# Mutating a minibinder against the lysozyme inhibitor LprI N-terminal domain-containing protein

The target is the lysozyme inhibitor LprI N-terminal domain-containing protein from Robiginitomaculum sp.

Target sequence: MKMYYIIFASAALAALATPGGAESVKDGYRPQNAAQRNYKACKVEAITRGRQTVVPFCGALPARPKFPSYDEAWNRTSKGELDIYAQKLASFESDVARYQMCITNRVMADGSLPTITLDYAACADQGAVDQLAQSTEEWGMSCMAYNDSQVGGATYAKSCFPTQ

Starting minibinder: SMREKIREIKEKDLPAEEVLRRAGELAEEYIERNGITDPEERRNAREFLASAYRAFLEDKEYRREAA

Predicted complex (target, then binder):
């Protein structure tokens, strides 16, 4: 059963297209113990523990870029700023992709690591996906606010909503 | 205005169904105001706002459980 992909797909489709196995595993996964239940839910404590667990292998994911809310951007965000934000978002997307690849290749593939370590590492992966989705959403809202605030209805040239 | 509608969703404690219904209305308003005619771009706008407000609902539920 492949990924029954859900609500995150449209807003953060590019980010979620990368983690192919992890998202499929989460959707069909039936936990057998407390660590696996935390993996399935990937609540804050599991994500935090997962981040700590992967640090020796993959380091820390850089802080996600934050962008103005719709209301904050309405009066203050220029086209030039949106271009800069798009570059920051693209850079963070690359950071997430590298982080996910490292978790896959240096942690999940290590047969000597305990199962609970792998379960927490999967939550570190999910946490990274969630952070990219948050920044992608913020950028889209900033872009929408710019387009809505323009006199004469001028539209920002780049799409506010990723095609995928 | 879209600004006021967005503020209302954020500030009021609306049921999930109402939040998602309002997200659909925001998408249609945005599509109309910006003259978006391409069917794929219309779908992308609708999916983006639905996804953004589903994420809002999940964050709200998480914070309530953490309290």
């Amino acid at each position: 059963m492949k990924m029954y992909y859900i609500i995150f797909a449209s807003a953060a489709l590019a980010a979620l297209a990368t983690p192919g196995g992890a998202e499929s595993v989460k959707d069909g996964y039936r936990p057998q113990n407390a660590a696996q239940r935390n993996y399935k839910a990937c609540k804050v404590e599991a994500i935090t523990r997962g981040r700590q667990t992967v640090v020796p292998f993959c380091g820390a994911l850089p802080a996600r870029p934050k962008f103005p809310s719709y209301d904050e951007a309405w009066n203050r965000t220029s086209k030039g700023e949106l271009d800069i934000y798009a570059q920051k978002l693209a850079s963070f997307e690359s950071d997430v992709a590298r982080y996910q690849m490292c978790i896959t290749n240096r942690v999940m593939a290590d047969g000597s690591l305990p199962t609970i370590t792998l379960d927490y590492a999967a939550c570190a992966d999910q946490g990274a996906v969630d952070q990219l989705a948050q920044s992608t959403e913020e950028w889209g809202m900033s872009c929408m606010a710019y387009n809505d605030s323009q006199v004469g209805g001028a539209t920002y040239a780049k799409s506010c909503f990723p095609t995928q | 205005s879209m600004r006021e509608k967005i503020r209302e969703i954020k500030e009021k404690d609306l049921p999930a169904e109402e939040v998602l219904r309002r997200a659909g209305e925001l998408a249609e308003e945005y599509i109309e105001r910006n003259g978006i005619t391409d069917p794929e771009e219309r779908r992308n706008a609708r999916e983006f706002l639905a996804s953004a407000y589903r994420a809002f609902l999940e964050d709200k539920e998480y914070r309530r459980e953490a309290a």

Every structure and outcome below came from a computer prediction of the interface, and none was measured in a lab.

## p.Leu49Tyr

Leu49, in the binder's third helix, rested against target Met144. With tyrosine there, the mutant ranked far lower than the starting design, which remained the working design. No reliable pose emerged, perhaps because a rigid ring with a polar tip fitted poorly in the space beside the methionine.

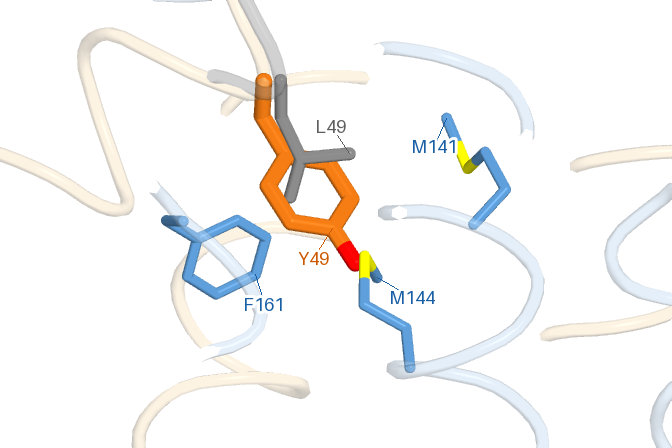
p.Leu49Tyr laid onto the earlier pose near target Met141, Met144 and Phe161, with the old side chain gray, the new one orange and target residues blue. Dashes in these pictures mark polar contacts in a single prediction; the text counts only contacts that most of the models share.

## p.Ile6Leu + p.Glu47Phe

Ile6, in the binder's first helix, lay against target Tyr70, while Glu47 in the third had no steady partner. The calculation disfavored this pair, and it was dropped. The binder could not be placed with confidence, so either the reshaped side chain at 6 or the new ring at 47 could have been responsible.

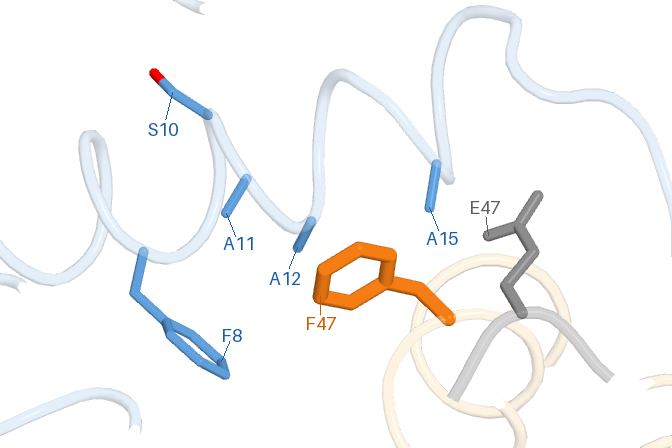
p.Glu47Phe with target Phe8, Ser10, Ala11, Ala12 and Ala15.

## p.Arg3Thr

Binder Arg3, in the first helix, leaned on target Tyr70 and Trp74 and formed a salt bridge with Asp71. Threonine was predicted to weaken binding and was not kept.

Thr3 touched only Asp71, and the pose shifted, costing binder Arg33 its hydrogen bond to the backbone of target Asp148 despite new packing elsewhere. Arginine probably suited this spot because its long stem could lie along the rings while its charged tip reached the acid.

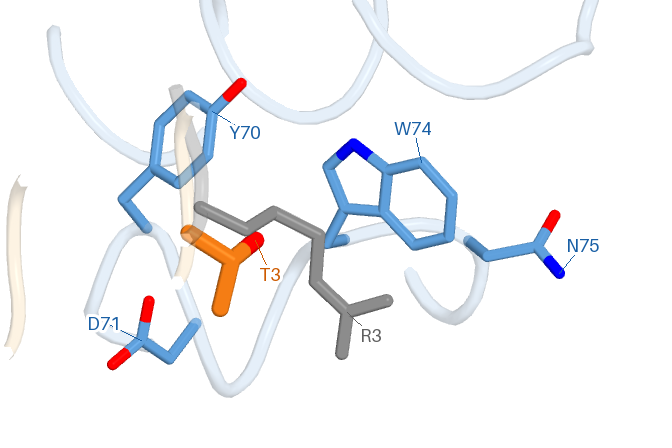
p.Arg3Thr with target Tyr70, Asp71, Trp74 and Asn75.

## p.Ile6Met + p.Glu40His

This mutant changed binder Ile6, the neighbor of target Tyr70, together with Glu40, which only grazed target Thr163 from the third helix. It ranked lower and was set aside, with no dependable pose to inspect. Both replacements of Ile6 had lost ground, but each came with a second mutation, so its importance remained only a suspicion.

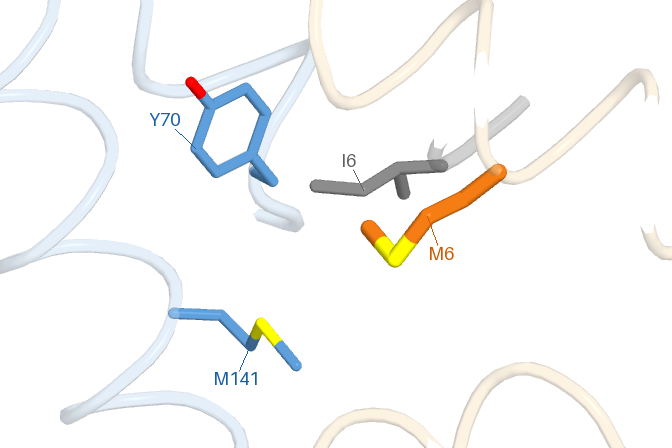
p.Ile6Met laid onto the earlier pose, with target Tyr70 and Met141.

## p.Tyr30Leu + p.Ala52Lys

Tyr30, in the binder's second helix, packed against target Met144, Asn147, Asp148 and Phe161 and hydrogen-bonded to Asn147. Ala52, in the third, sat against target Glu137. The double mutant was predicted to bind far worse, leaving the working design unchanged.

Its placement was uncertain. Leucine lacked tyrosine's ring and hydroxyl, and lysine may have been too bulky despite the nearby acid, but the two effects could not be separated.

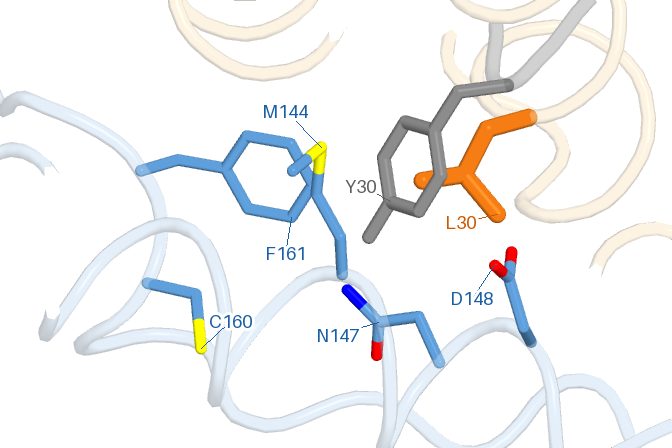
p.Tyr30Leu with target Met144, Asn147, Asp148, Cys160 and Phe161.

## p.Met2Ile

Met2, at the start of the binder's first helix, only brushed target Tyr70, Met144 and Asp148. The isoleucine mutant ranked far higher and became the working design.

Ile2 settled against Tyr70, and binder Arg33 gained a salt bridge with target Asp148. A compact, branched hydrophobic side chain probably gave the tyrosine ring a steadier surface than flexible methionine had.

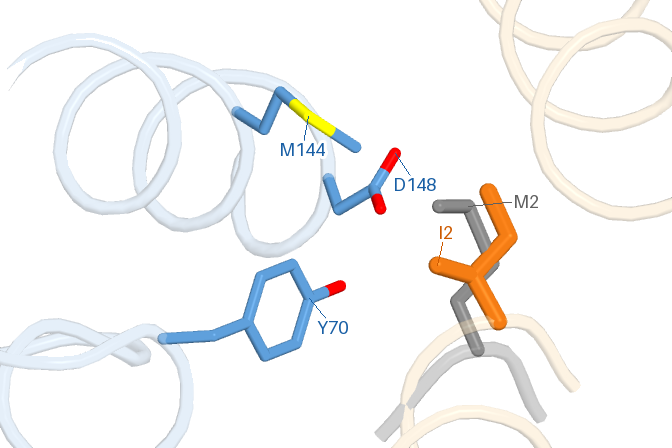
p.Met2Ile with target Tyr70, Met144 and Asp148.

## p.Asn44Arg

Binder Asn44, in the third helix, touched Phe161 in the target's C-terminal loop. Arginine was predicted to strengthen binding and joined Ile2 in the working design.

Arg44 kept the Phe161 contact and also reached target Thr163. With no new salt bridge at this position, the likely benefit was a longer side chain covering more of the loop.

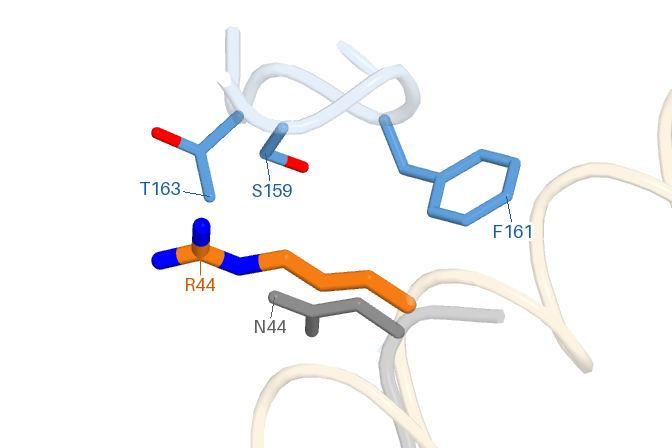
p.Asn44Arg with target Ser159, Phe161 and Thr163.

## p.Ser51Arg

Ser51, in the binder's third helix, made no consistent contact with the target. Arginine there was strongly disfavored by the calculation and was discarded. It found no steady partner either, so the contacts did not explain the loss.

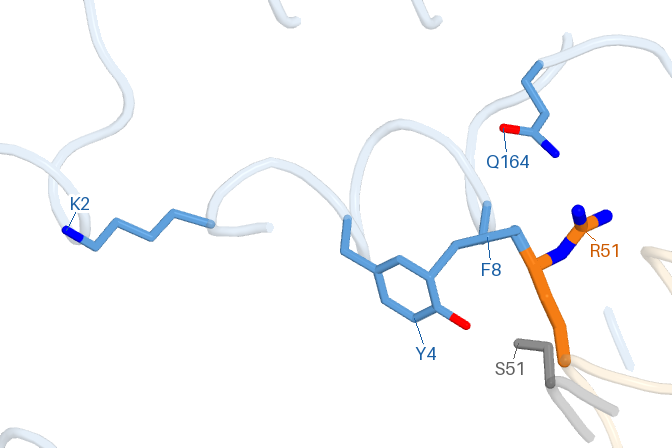
p.Ser51Arg with target Lys2, Tyr4, Phe8 and Gln164.

## p.Ile2Tyr

Binder Ile2 was resting on target Tyr70. Exchanging it for tyrosine gave a mutant predicted to bind much worse, so isoleucine stayed.

Tyr2 touched both Tyr70 and Met144 on the target, but the pose moved. Taken with the methionine result, this suggested that position 2 needed a snug fit, and that a large ring reached further only by displacing the binder.

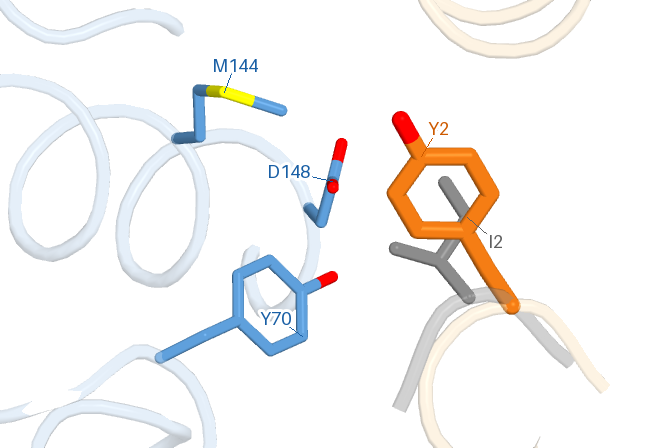
p.Ile2Tyr with target Tyr70, Met144 and Asp148.

## p.Tyr30Glu

Binder Tyr30 covered target Met144, Asn147, Asp148 and Phe161, with a hydrogen bond to Asn147. Glutamate ranked far below the working design and was not adopted.

No convincing pose was found. The mutation removed a ring from a partly hydrophobic patch and would have put a negative charge near Asp148. Loss of the ring was a plausible cause that also fitted the earlier leucine mutant.

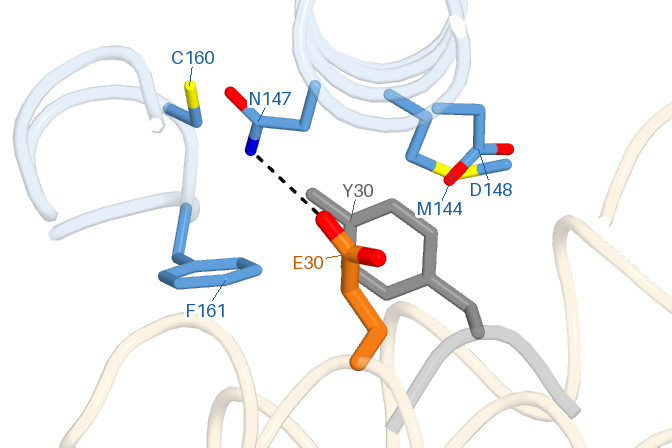
p.Tyr30Glu with target Met144, Asn147, Asp148, Cys160 and Phe161.

## p.Arg43Ser + p.Arg44Phe

In the binder's third helix, Arg43 had no stable target contact, while Arg44 lay along target Phe161 and Thr163. Replacing both was predicted to weaken binding sharply, and the arginines were retained.

The complex was too uncertain to interpret. Phenylalanine may have been too rigid to follow the loop, or removing positive charge may have mattered, but neither mutation was tested alone.

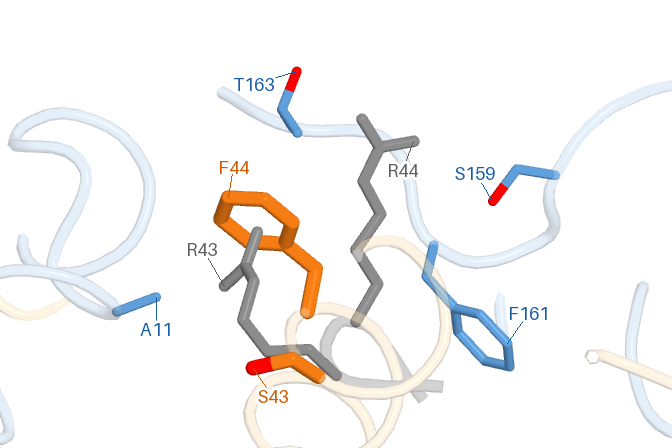
p.Arg43Ser + p.Arg44Phe laid onto the earlier pose, with target Ala11, Ser159, Phe161 and Thr163.

## p.Ser51Pro + p.Glu65Asp

Binder Ser51 had no regular partner, and Glu65, near the end of the same helix, formed a salt bridge with target Lys43. This mutant ranked far lower and was abandoned.

Pro51 gained no steady contact, and Asp65 merely skimmed target Gln134. The binder shifted, with Ile2 and Arg3 leaving target Tyr70 and Arg7 losing its salt bridge to Asp71. Proline can distort a helix and aspartate has less reach than glutamate, so either could have contributed.

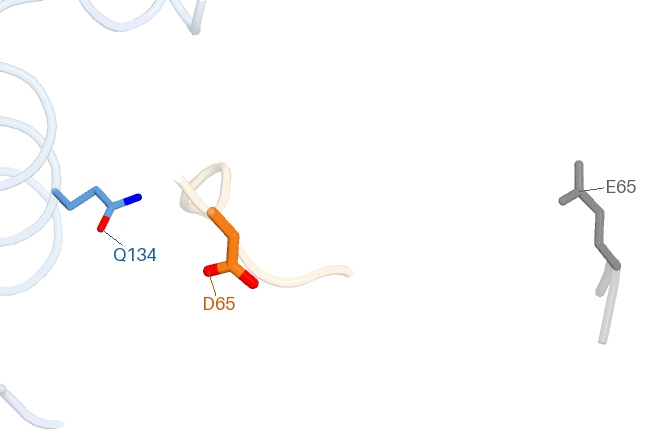
p.Glu65Asp near target Gln134, with the old binder laid onto the new pose.

## p.Arg33Lys + p.Glu47Arg

Arg33, in the binder's second helix, held target Asp148 through packing, a salt bridge and a hydrogen bond to its backbone. Binder Glu47 had no steady partner. The calculation favored this mutant, and both mutations entered the working design.

Lys33 kept the salt bridge and hydrogen bond, while Arg47 hydrogen-bonded to the backbone of target Thr163 and packed against Gln164. Binder Phe48 added target Pro162, and binder Ile2 touched Asp148 as Tyr30 and Asn34 let go of it. A firmer hold on the target's tail was a plausible explanation, though the credit belonged to the pair.

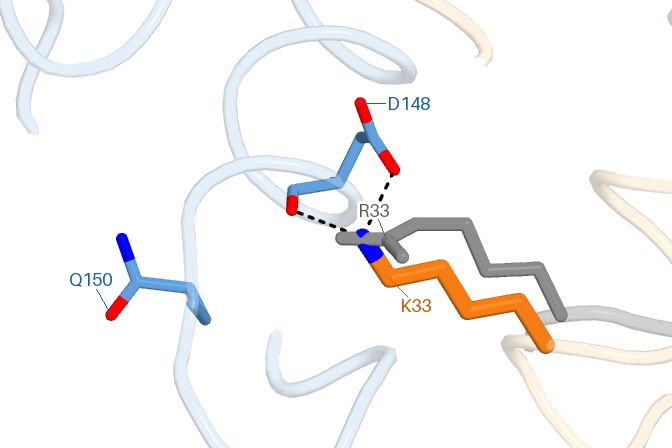
p.Arg33Lys with target Asp148 and Gln150.

## p.Glu41Met + p.Arg47Lys

From the binder's third helix, Glu41 hydrogen-bonded to target Ser159, and Arg47 engaged Thr163 and Gln164. With both replaced, the binder was predicted to bind far worse, so neither mutation was carried forward.

Met41 lay on target Phe161 and Thr163, but Lys47 only grazed Leu13. In the shifted pose, binder Ile2, Arg7 and Tyr30 lost target Tyr70, Asp71 and Phe161, respectively. The original hydrogen bonds may have kept the binder aligned in a way that the new contacts could not.

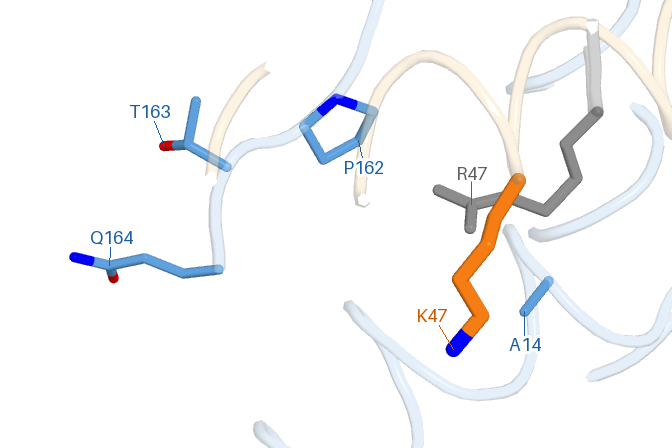
p.Arg47Lys with target Ala14, Pro162, Thr163 and Gln164.

## p.Tyr30Trp + p.Asn34Leu

Binder Tyr30 sat against target Met144, Asn147 and Phe161 and hydrogen-bonded to Asn147. A helical turn away, Asn34 touched target Ala154 and bonded to its backbone. The mutant ranked much lower and was rejected.

It had no trustworthy pose. Tryptophan was bulkier and lacked the hydroxyl, while leucine's side chain could not hydrogen-bond, so either might have spoiled the fit.

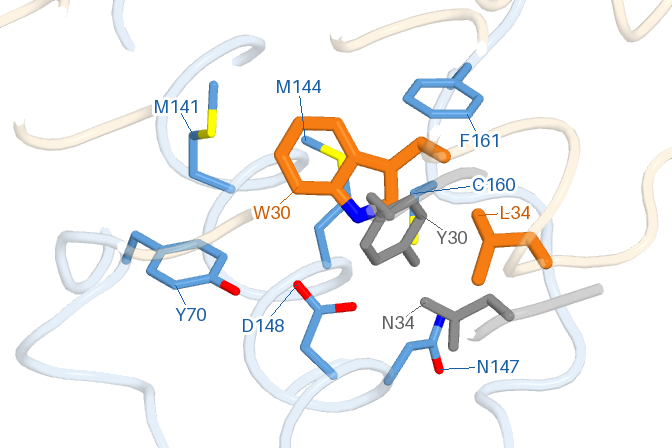
p.Tyr30Trp + p.Asn34Leu with target Tyr70, Met141, Met144, Asn147, Asp148, Cys160 and Phe161.

## p.Phe48Leu

Phe48, in the binder's third helix, nestled between a target helix (Glu137, Gly140, Met141 and Met144) and the C-terminal loop (Phe161 and Pro162). The calculation heavily disfavored leucine, and phenylalanine stayed.

Leu48 lost both methionines and Pro162, and binder Arg47 came away from target Thr163 and Gln164. Leucine was probably too small to span the hollow above Gly140, which has no side chain to fill it.

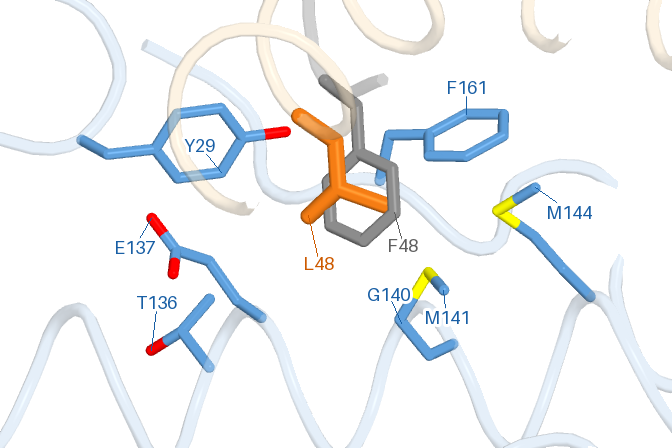
p.Phe48Leu with target Tyr29, Thr136, Glu137, Gly140, Met141, Met144 and Phe161.

## p.Tyr30Glu

This mutation was now made in the working design carrying Lys33 and Arg47, where binder Tyr30 touched target Met144, Asn147 and Phe161 and still hydrogen-bonded to Asn147. It was predicted to weaken binding greatly and was dropped. Again no reliable pose appeared, suggesting that the added hold on the target's tail could not compensate for losing the tyrosine.

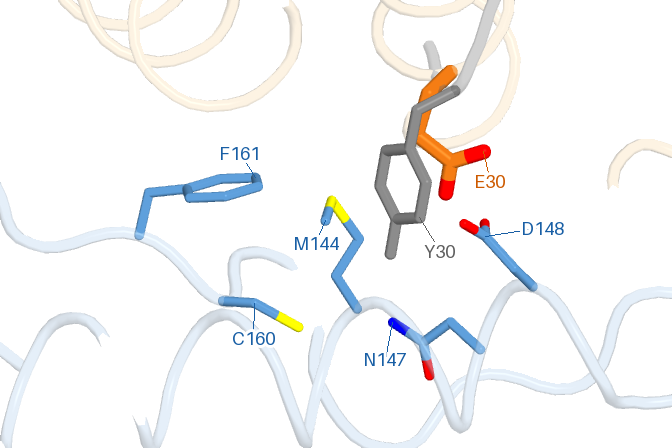
p.Tyr30Glu with target Met144, Asn147, Asp148, Cys160 and Phe161.

## What this target wants from a binder

The best design carried p.Met2Ile + p.Arg33Lys + p.Asn44Arg + p.Glu47Arg. It ranked far higher than the start and had a confidently predicted interface.

Final sequence: SIREKIREIKEKDLPAEEVLRRAGELAEEYIEKNGITDPEERRRARRFLASAYRAFLEDKEYRREAA

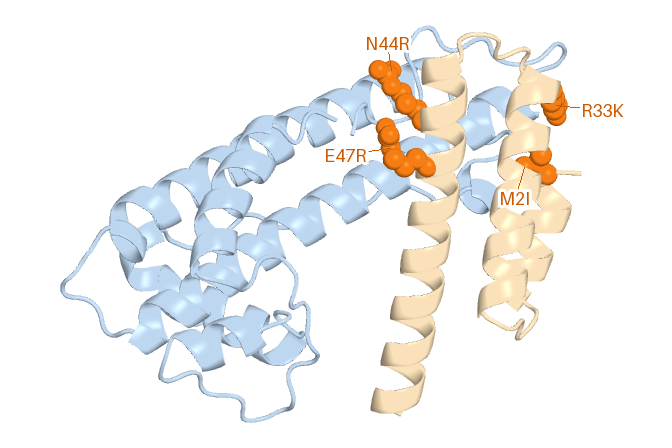
The whole final complex, with the target pale blue, the binder pale orange and side chains that differ from the start as orange spheres.

The predictions favored a closely fitted hydrophobic center around target Met144 and Phe161. On the binder, that meant a full aromatic ring at Phe48, a ring that could also hydrogen-bond at Tyr30, and leucine rather than tyrosine at 49.

At target Tyr70 and Asp71, they favored compact hydrophobic packing from binder Ile2 and a long, positive side chain at Arg3, supported by Ile6 and Arg7. Along the target's tail, they favored the reach of binder Arg44. Arg47 on that tail and Lys33 at target Asp148 were favored as a pair, and the hydrogen bonds from binder Asn34 and Glu41 looked worth keeping, though neither residue was changed alone.

The calculations argued against shrinking binder Arg3 or Phe48, putting an acid in place of Tyr30, or introducing tyrosine at 2 or 49. They also argued against assuming that a position without contacts was free to change, as Ser51 showed. New contacts were favored only when the binder's established pose survived.